The target is the archease-like protein of Dictyostelium discoideum. The site addressed here centres on a helical stretch in which acidic side chains flank an exposed phenylalanine, with further contacts on nearby strands and loops.

Target sequence: MESYGLGQLKNFEYLDHTADIMFHTWGKDLKEALEQMVLIMNNYMVELDSVELDDSATEQTISVNGHDMDSLLFALLDEFLFVFSTEFIIFKQVQIISFDRENFSIKAIGKGVELDKSKHTTGTEIKAITYSCMKIEENPDKSDIHVIVDI

The starting design is a three-helix minibinder of 73 residues: GPLPPLDRIRILIKKYKPLFIENGLDLKDPVALARKYFYAVAANEGDEEKASALVAEYEAKMKALFDEKLAAQ

Predicted structure:
Amino acid sequence: MESYGLGQLKNFEYLDHTADIMFHTWGKDLKEALEQMVLIMNNYMVELDSVELDDSATEQTISVNGHDMDSLLFALLDEFLFVFSTEFIIFKQVQIISFDRENFSIKAIGKGVELDKSKHTTGTEIKAITYSCMKIEENPDKSDIHVIVDI
Amino acid sequence: GPLPPLDRIRILIKKYKPLFIENGLDLKDPVALARKYFYAVAANEGDEEKASALVAEYEAKMKALFDEKLAAQ
């Protein structure tokens, strides 16, 4: 193969970079889509099918604020991620009990158990929530959410 | 031997969160404090002395915050 007269690929390398994954959830309304987004984030880190809510299960109330809908979504996911990162609680059930769209605040209850690597099937660690390609789409009978996280 | 600093701050976070809840105290300030120090300890994992100092600082500040909020109730 002749290397002169025509430009040929040489002098390159591919370098490792932080990987991303996009989560897409939906619901009949934004509340449900948000609840699903928290659950799919947990499922990515620990397969929820391997998690059983037994007598050790606990409930936590999580309250977050934002200054617009995107920052409120970020704060919600970031707070649940922080709880996982510090307490190793895997939330299998999540319910938003207060959703103030005017002041951009959410109060949610999560029910879960502590991570037990002998019982639970672990997935991939999430390092950060990002604003990249973040999209909230509300329609009369369906809401969709797209979020990219760093892994 | 002693637990790594990151594990030690996790223990302290898990200690104080229920104390705020049991006493009906708002979680905004203690969560913000825990977040600040957890990430500071994580960023200094390679420096045991500095990371341990951050854990001790967190413990002191969190205890003071809890006592302050409880007294104001």

From helix 1 of the binder, Arg10, Ile13, Lys14 and Lys17 meet the target segment from Ser85 to Phe88, along with Gln60 and Glu114. From helix 2, Ala34, Arg35, Phe38 and Tyr39 gather around target Phe82, and Arg35 also pairs with target Asp78 and Glu79.

All structures and binding effects described here come from computation rather than measurement. Every substitution is made in the binder, and each variant is built on and compared with the best design so far, termed the incumbent.

## Variant 1: Arg10 and Lys14

The binder with Arg10→Leu and Lys14→Ile is predicted to underperform the starting design by a wide margin. Originally, Arg10 hydrogen-bonds to the backbone of target Ser85 and lies against Thr86 and Phe88, while Lys14 touches target Glu87 and forms a salt bridge with Glu114. Aliphatic side chains can supply neither polar interaction, but the variant cannot be placed reliably, and the two effects cannot be separated.

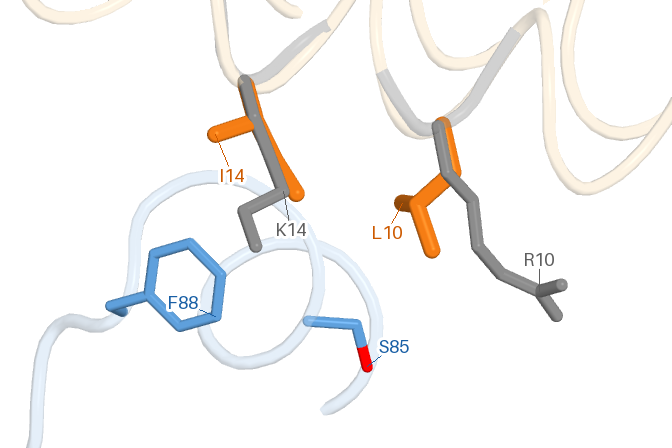
Arg10→Leu and Lys14→Ile near target Ser85 and Phe88, with the old binder overlaid on the new pose, old side chains in gray, new ones in orange and target residues in blue. In every panel, a dashed line is a polar contact in that particular model; the text goes by what most predictions agree on, which may be fewer bonds.

## Variant 2: Val31

Val31→Lys, when compared with the incumbent, produces tighter predicted binding. The valine, on helix 2, only grazes target Glu79 and Phe82, whereas the longer, positively charged lysine forms a salt bridge with Glu79. This pairing plausibly explains the gain, and Lys31 is carried forward.

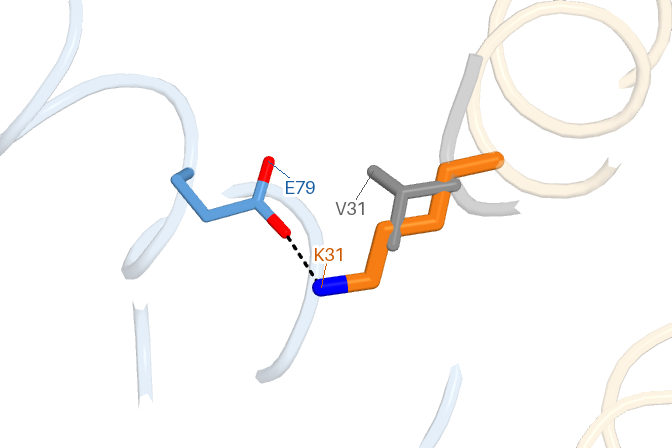
Val31→Lys beside target Glu79.

## Variant 3: Lys17

Versus the incumbent, the Lys17→Ser variant is expected to be much the weaker binder. Lys17 extends from helix 1 to make a hydrogen bond with target Gln60 and a salt bridge with Glu87. Serine is uncharged and probably too short to reach either partner, and no dependable binding mode emerges.

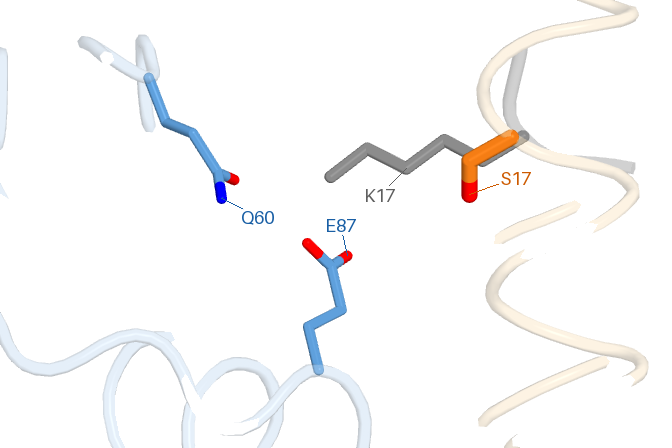
Lys17→Ser with target Gln60 and Glu87.

## Variant 4: Arg10

The computed affinity conferred by Arg10→Trp falls far below that of the incumbent. Tryptophan offers a broad packing surface, but its rigid, neutral ring may be unable to reach the backbone of target Ser85 while fitting against Thr86 and Phe88, as arginine does. The modelled complex is too uncertain to assign new contacts.

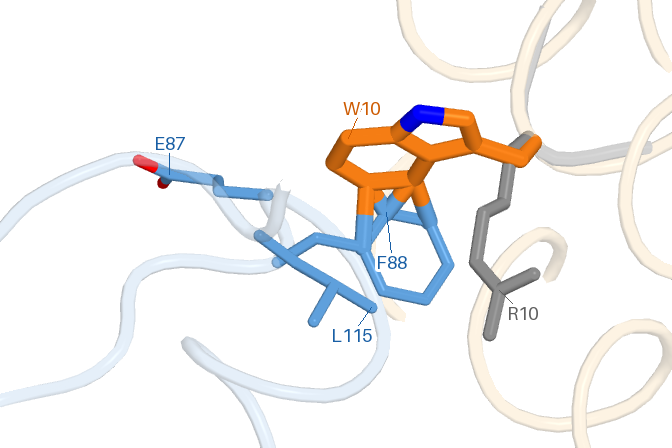
Arg10→Trp near target Glu87, Phe88 and Leu115, with the old binder overlaid on the new pose.

## Variant 5: Glu22 and Lys28

The binder with Glu22→Lys and Lys28→Asp roughly matches the incumbent in predicted affinity. These charge reversals, on helices 1 and 2 respectively, involve no lasting target contact before or after. Elsewhere, binder Lys31 gains a hydrogen bond to the backbone of target Ser63, and Ala34 settles against target Phe82, without evident benefit. Neither substitution is kept.

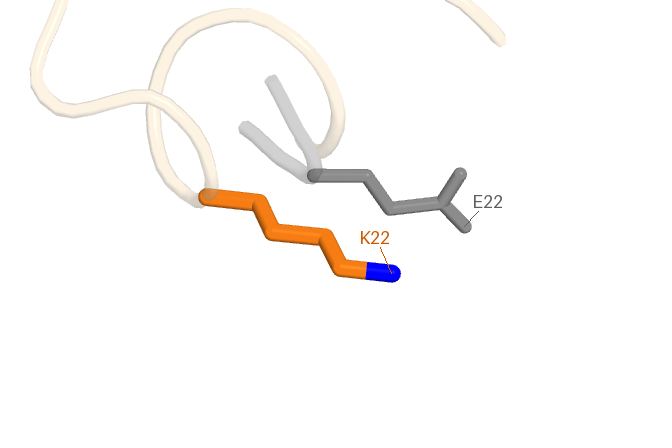
Glu22→Lys, with no target residue near enough to be drawn.

## Variant 6: Lys17 and Arg35

Lys17→Tyr together with Arg35→Ile produces far looser modelled binding than the incumbent shows. The pair removes the charges behind the salt bridges from Lys17 to target Glu87 and from Arg35 to target Asp78 and Glu79. Weakening both helices at once may explain why no convincing complex forms, although the share of each substitution is unknown.

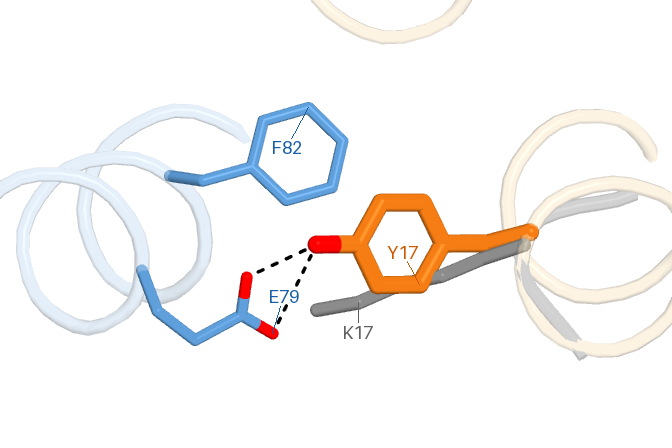
Lys17→Tyr with target Glu79 and Phe82, the old binder overlaid on the new pose.

## Variant 7: Phe38

Versus the incumbent, the Phe38→Tyr variant is predicted to be the weaker binder. Either ring, projecting from helix 2, rests against target Phe82, Ser85 and Thr86, but with tyrosine present, binder Arg10 loses its packing against Thr86. The added hydroxyl may be poorly accommodated where the two binder helices converge on the target.

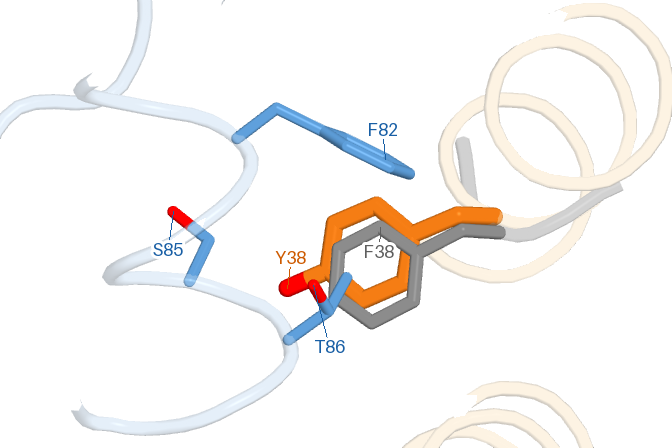
Phe38→Tyr with target Phe82, Ser85 and Thr86.

## Variant 8: Ala42

The predicted affinity conferred by Ala42→Lys exceeds that of the incumbent. Alanine, one helical turn beyond binder Phe38, makes no consistent contact, whereas lysine reaches Glu125 in a target loop and forms a salt bridge. The gain appears to come from extending the interface to another acidic residue. Lys42 joins Lys31 in the incumbent.

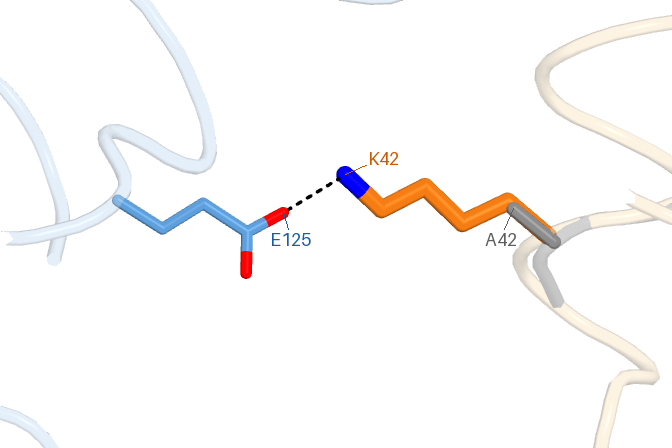
Ala42→Lys beside target Glu125.

## Variant 9: Asp29 and Glu59

The binder with Asp29→Glu and Glu59→Lys is computed to bind about as well as the incumbent. Position 29 on helix 2 and position 59 on helix 3 have no regular target partner in either design, which presumably explains why a longer acid and a reversed charge matter so little. The incumbent stands.

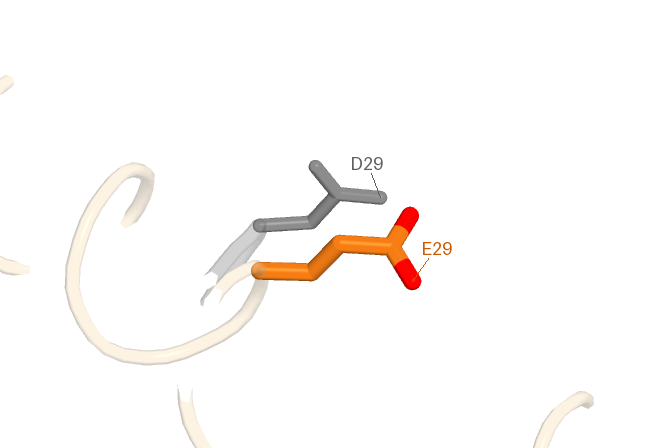
Asp29→Glu, with no target residue close enough to show.

## Variant 10: Arg35

Arg35→Val, when compared with the incumbent, produces looser predicted binding. Valine preserves the contact with target Phe82, which binder Lys31 now also touches, but the salt bridges to target Asp78 and Glu79 disappear. Nonpolar packing alone seems an inadequate replacement for a positive charge facing these adjacent acids.

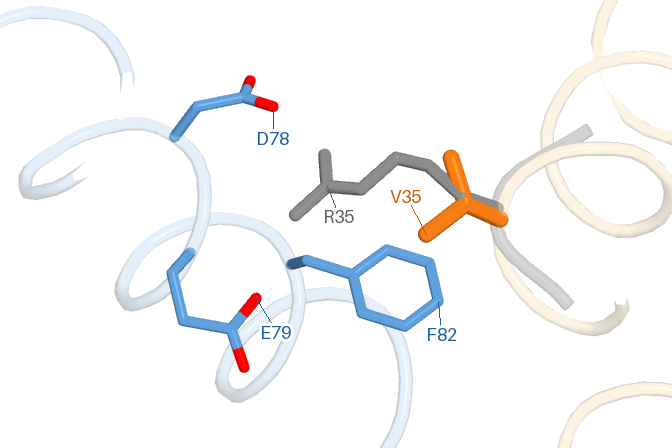
Arg35→Val with target Asp78, Glu79 and Phe82.

## Variant 11: Phe38

Versus the incumbent, the Phe38→Ser variant is expected to bind far more weakly. Small, polar serine cannot cover the surface that phenylalanine occupies across target Phe82, Ser85 and Thr86. The binder no longer adopts a well-defined position, suggesting that this nonpolar contact helps to seat it.

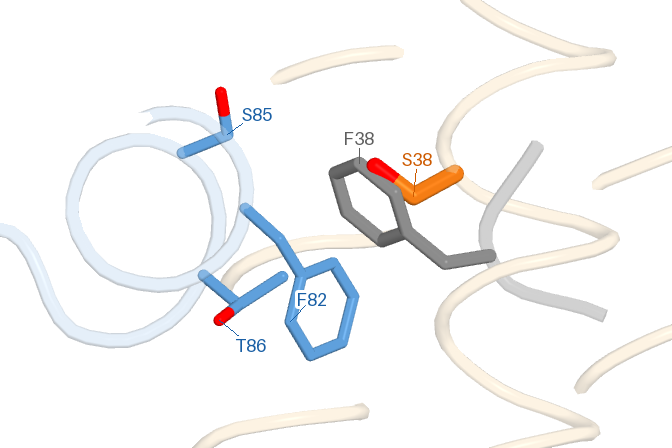
Phe38→Ser with target Phe82, Ser85 and Thr86.

## Variant 12: Phe38

The modelled affinity conferred by Phe38→His trails that of the incumbent by a large margin. Histidine retains a flat ring, yet no trustworthy arrangement replaces the original packing against target Phe82, Ser85 and Thr86. Taken with tyrosine and serine, this suggests that the position depends on both the size and the nonpolar character of phenylalanine.

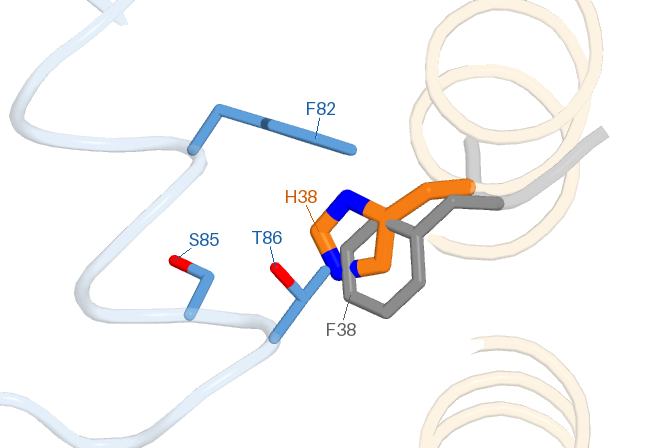
Phe38→His with target Phe82, Ser85 and Thr86.

## Variant 13: Ala34 and Arg35

The binder with Ala34→Met and Arg35→Lys is predicted to outbind the incumbent slightly. On helix 2, methionine lies against target Phe82, which alanine only brushes. Lysine reproduces the contacts of arginine, bridging to target Asp78 and Glu79 and touching Phe82. Fuller packing with conserved charge is a reasonable interpretation, but neither substitution is tested alone. Both are carried forward.

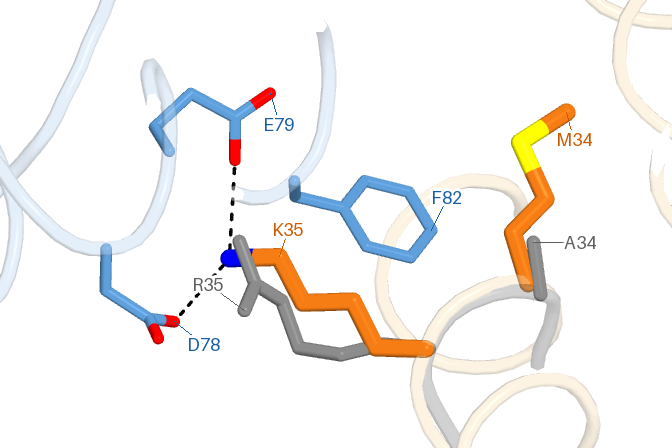
Ala34→Met and Arg35→Lys with target Asp78, Glu79 and Phe82.

## Variant 14: Ile13

Ile13→Tyr, when compared with the incumbent, produces looser computed binding. Isoleucine on helix 1 sits against target Thr86, whereas tyrosine contacts Glu87. Binder Lys17, Lys31 and Met34 gain packing against target Glu87, Phe82 and Thr86 respectively, but Lys14 parts from target Glu87 and Phe38 from target Phe82. The larger ring seems to rearrange the interface at a net cost.

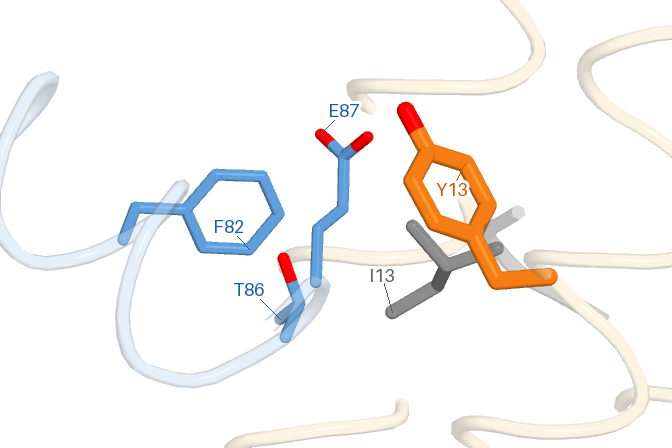
Ile13→Tyr with target Phe82, Thr86 and Glu87.

## Variant 15: Arg10

Versus the incumbent, the Arg10→Val variant is predicted to be a far weaker binder. Valine still touches target Phe88 but gives up Thr86 and the hydrogen bond to the Ser85 backbone. Binder Lys14, Lys17 and Met34 also lose their respective contacts with target Glu87, Gln60 and Phe82. New packing of Lys17 against target Glu87 and new contacts from binder Tyr39 to target Asp78 do not compensate. As with leucine and tryptophan, the likely deficit is the long, hydrogen-bonding arginine side chain.

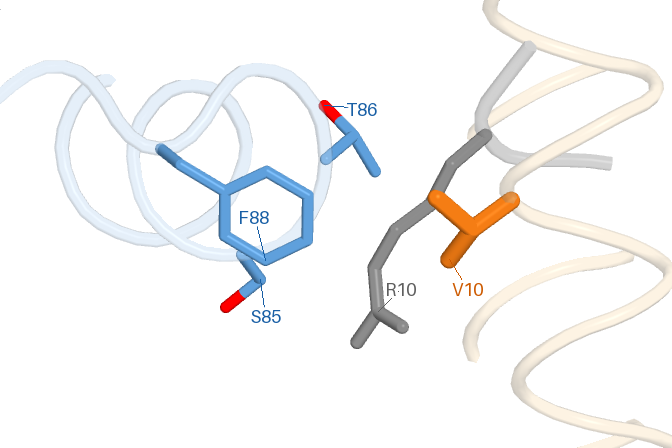
Arg10→Val with target Ser85, Thr86 and Phe88.

## Variant 16: Lys14

The expected affinity conferred by Lys14→Gln approximately equals that of the incumbent. By this stage, Lys14 rests against target Glu87 without its initial salt bridge to Glu114. Glutamine instead hydrogen-bonds to the backbone of target Thr86, while binder Lys35 gains packing against target Glu79 and Tyr39 a hydrogen bond to target Asp78. The exchange appears even, and lysine is retained.

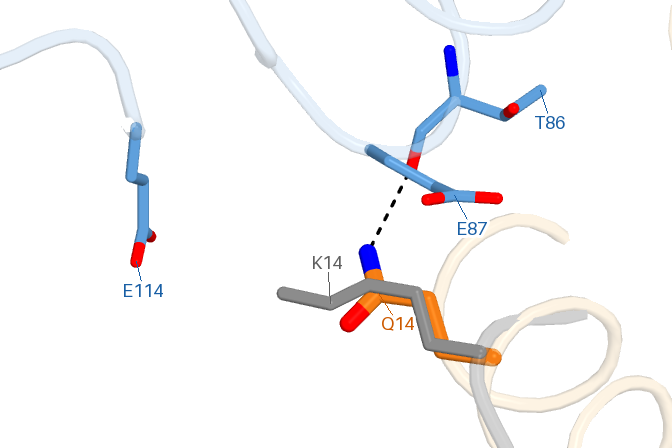
Lys14→Gln with target Thr86, Glu87 and Glu114.

## Variant 17: Gly46 and Phe66

The binder with Gly46→Asp and Phe66→Leu essentially matches the incumbent in modelled binding. Position 46 lies in a loop and position 66 on helix 3, and neither the old nor the new residues engage the target persistently. The substitutions are not adopted.

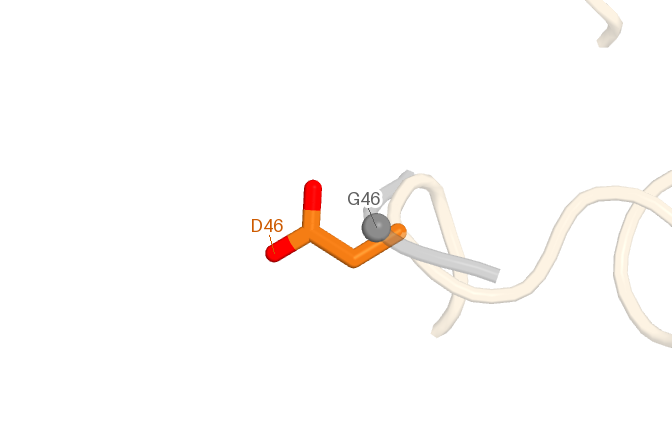
Gly46→Asp, with no target residue near enough to appear.

## Variant 18: Lys14

Lys14→Asn, when compared with the incumbent, produces roughly equivalent predicted binding. Like glutamine, asparagine trades packing against target Glu87 for a hydrogen bond to the Thr86 backbone. Binder Ile13, Lys17 and Tyr39 lose their respective contacts with target Thr86, Gln60 and Phe82, and the contacts alone do not explain why this costs so little. Lys14 again stays.

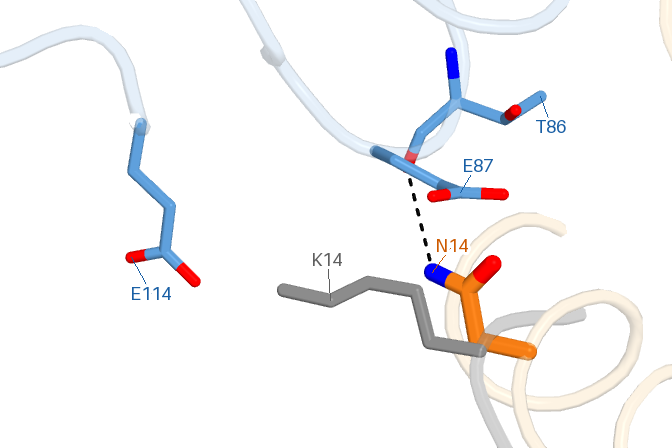
Lys14→Asn with target Thr86, Glu87 and Glu114.

## Variant 19: Met34

Versus the incumbent, the Met34→Trp variant is computed to be much the weaker binder. Tryptophan still meets target Phe82, but binder Arg10 and Ile13 both lose their packing against target Thr86. Since alanine and methionine are accommodated here, the bulky indole may push helix 1 out of its preferred position.

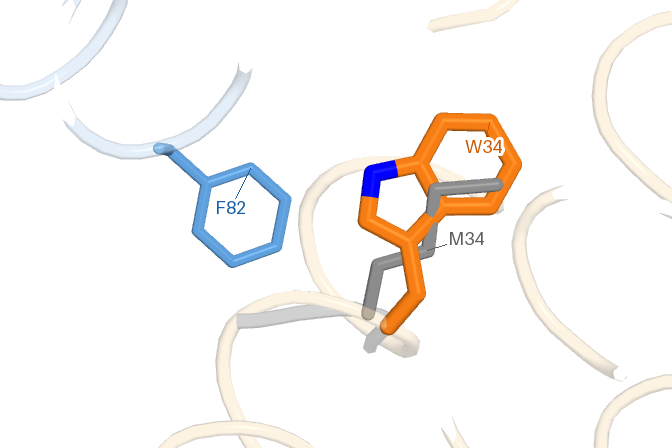
Met34→Trp beside target Phe82.

## The resulting design and the preferences of the site

The best design overall is variant 13, which carries Val31→Lys, Ala34→Met, Arg35→Lys and Ala42→Lys, all on helix 2. It is predicted to bind far better than the starting design, although its modelled interface is only moderately certain.

Final sequence: GPLPPLDRIRILIKKYKPLFIENGLDLKDPKALMKKYFYAVKANEGDEEKASALVAEYEAKMKALFDEKLAAQ

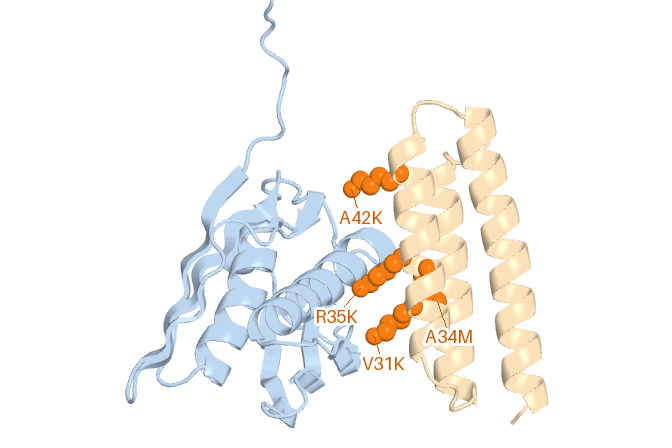
The final complex, with the target in pale blue, the binder in pale orange and the side chains that differ from the start as orange spheres.

The predictions favor a closely fitted nonpolar centre bordered by long, positively charged side chains. At the centre, binder Met34, Phe38 and Tyr39 surround target Phe82, while Ile13 and Phe38 cover target Thr86. Phenylalanine is preferred at position 38 over every alternative tried, and positions 13 and 34 suit nonpolar residues of moderate size.

Around this centre, the favored binder presents Lys17 to target Gln60 and Glu87, Lys31 to target Glu79, lysine or arginine at position 35 to target Asp78 and Glu79, and Lys42 to target Glu125. It also keeps Arg10, which combines packing with a hydrogen bond to the backbone of target Ser85. Binder position 14 is more permissive, accepting lysine, glutamine or asparagine, and the substitutions tried away from the interface make little predicted difference.

The predictions argue against large aromatic replacements at binder positions 10, 13 and 34, against smaller or more polar residues at position 38, and against short, neutral side chains in place of the basic ones at positions 10, 17 and 35.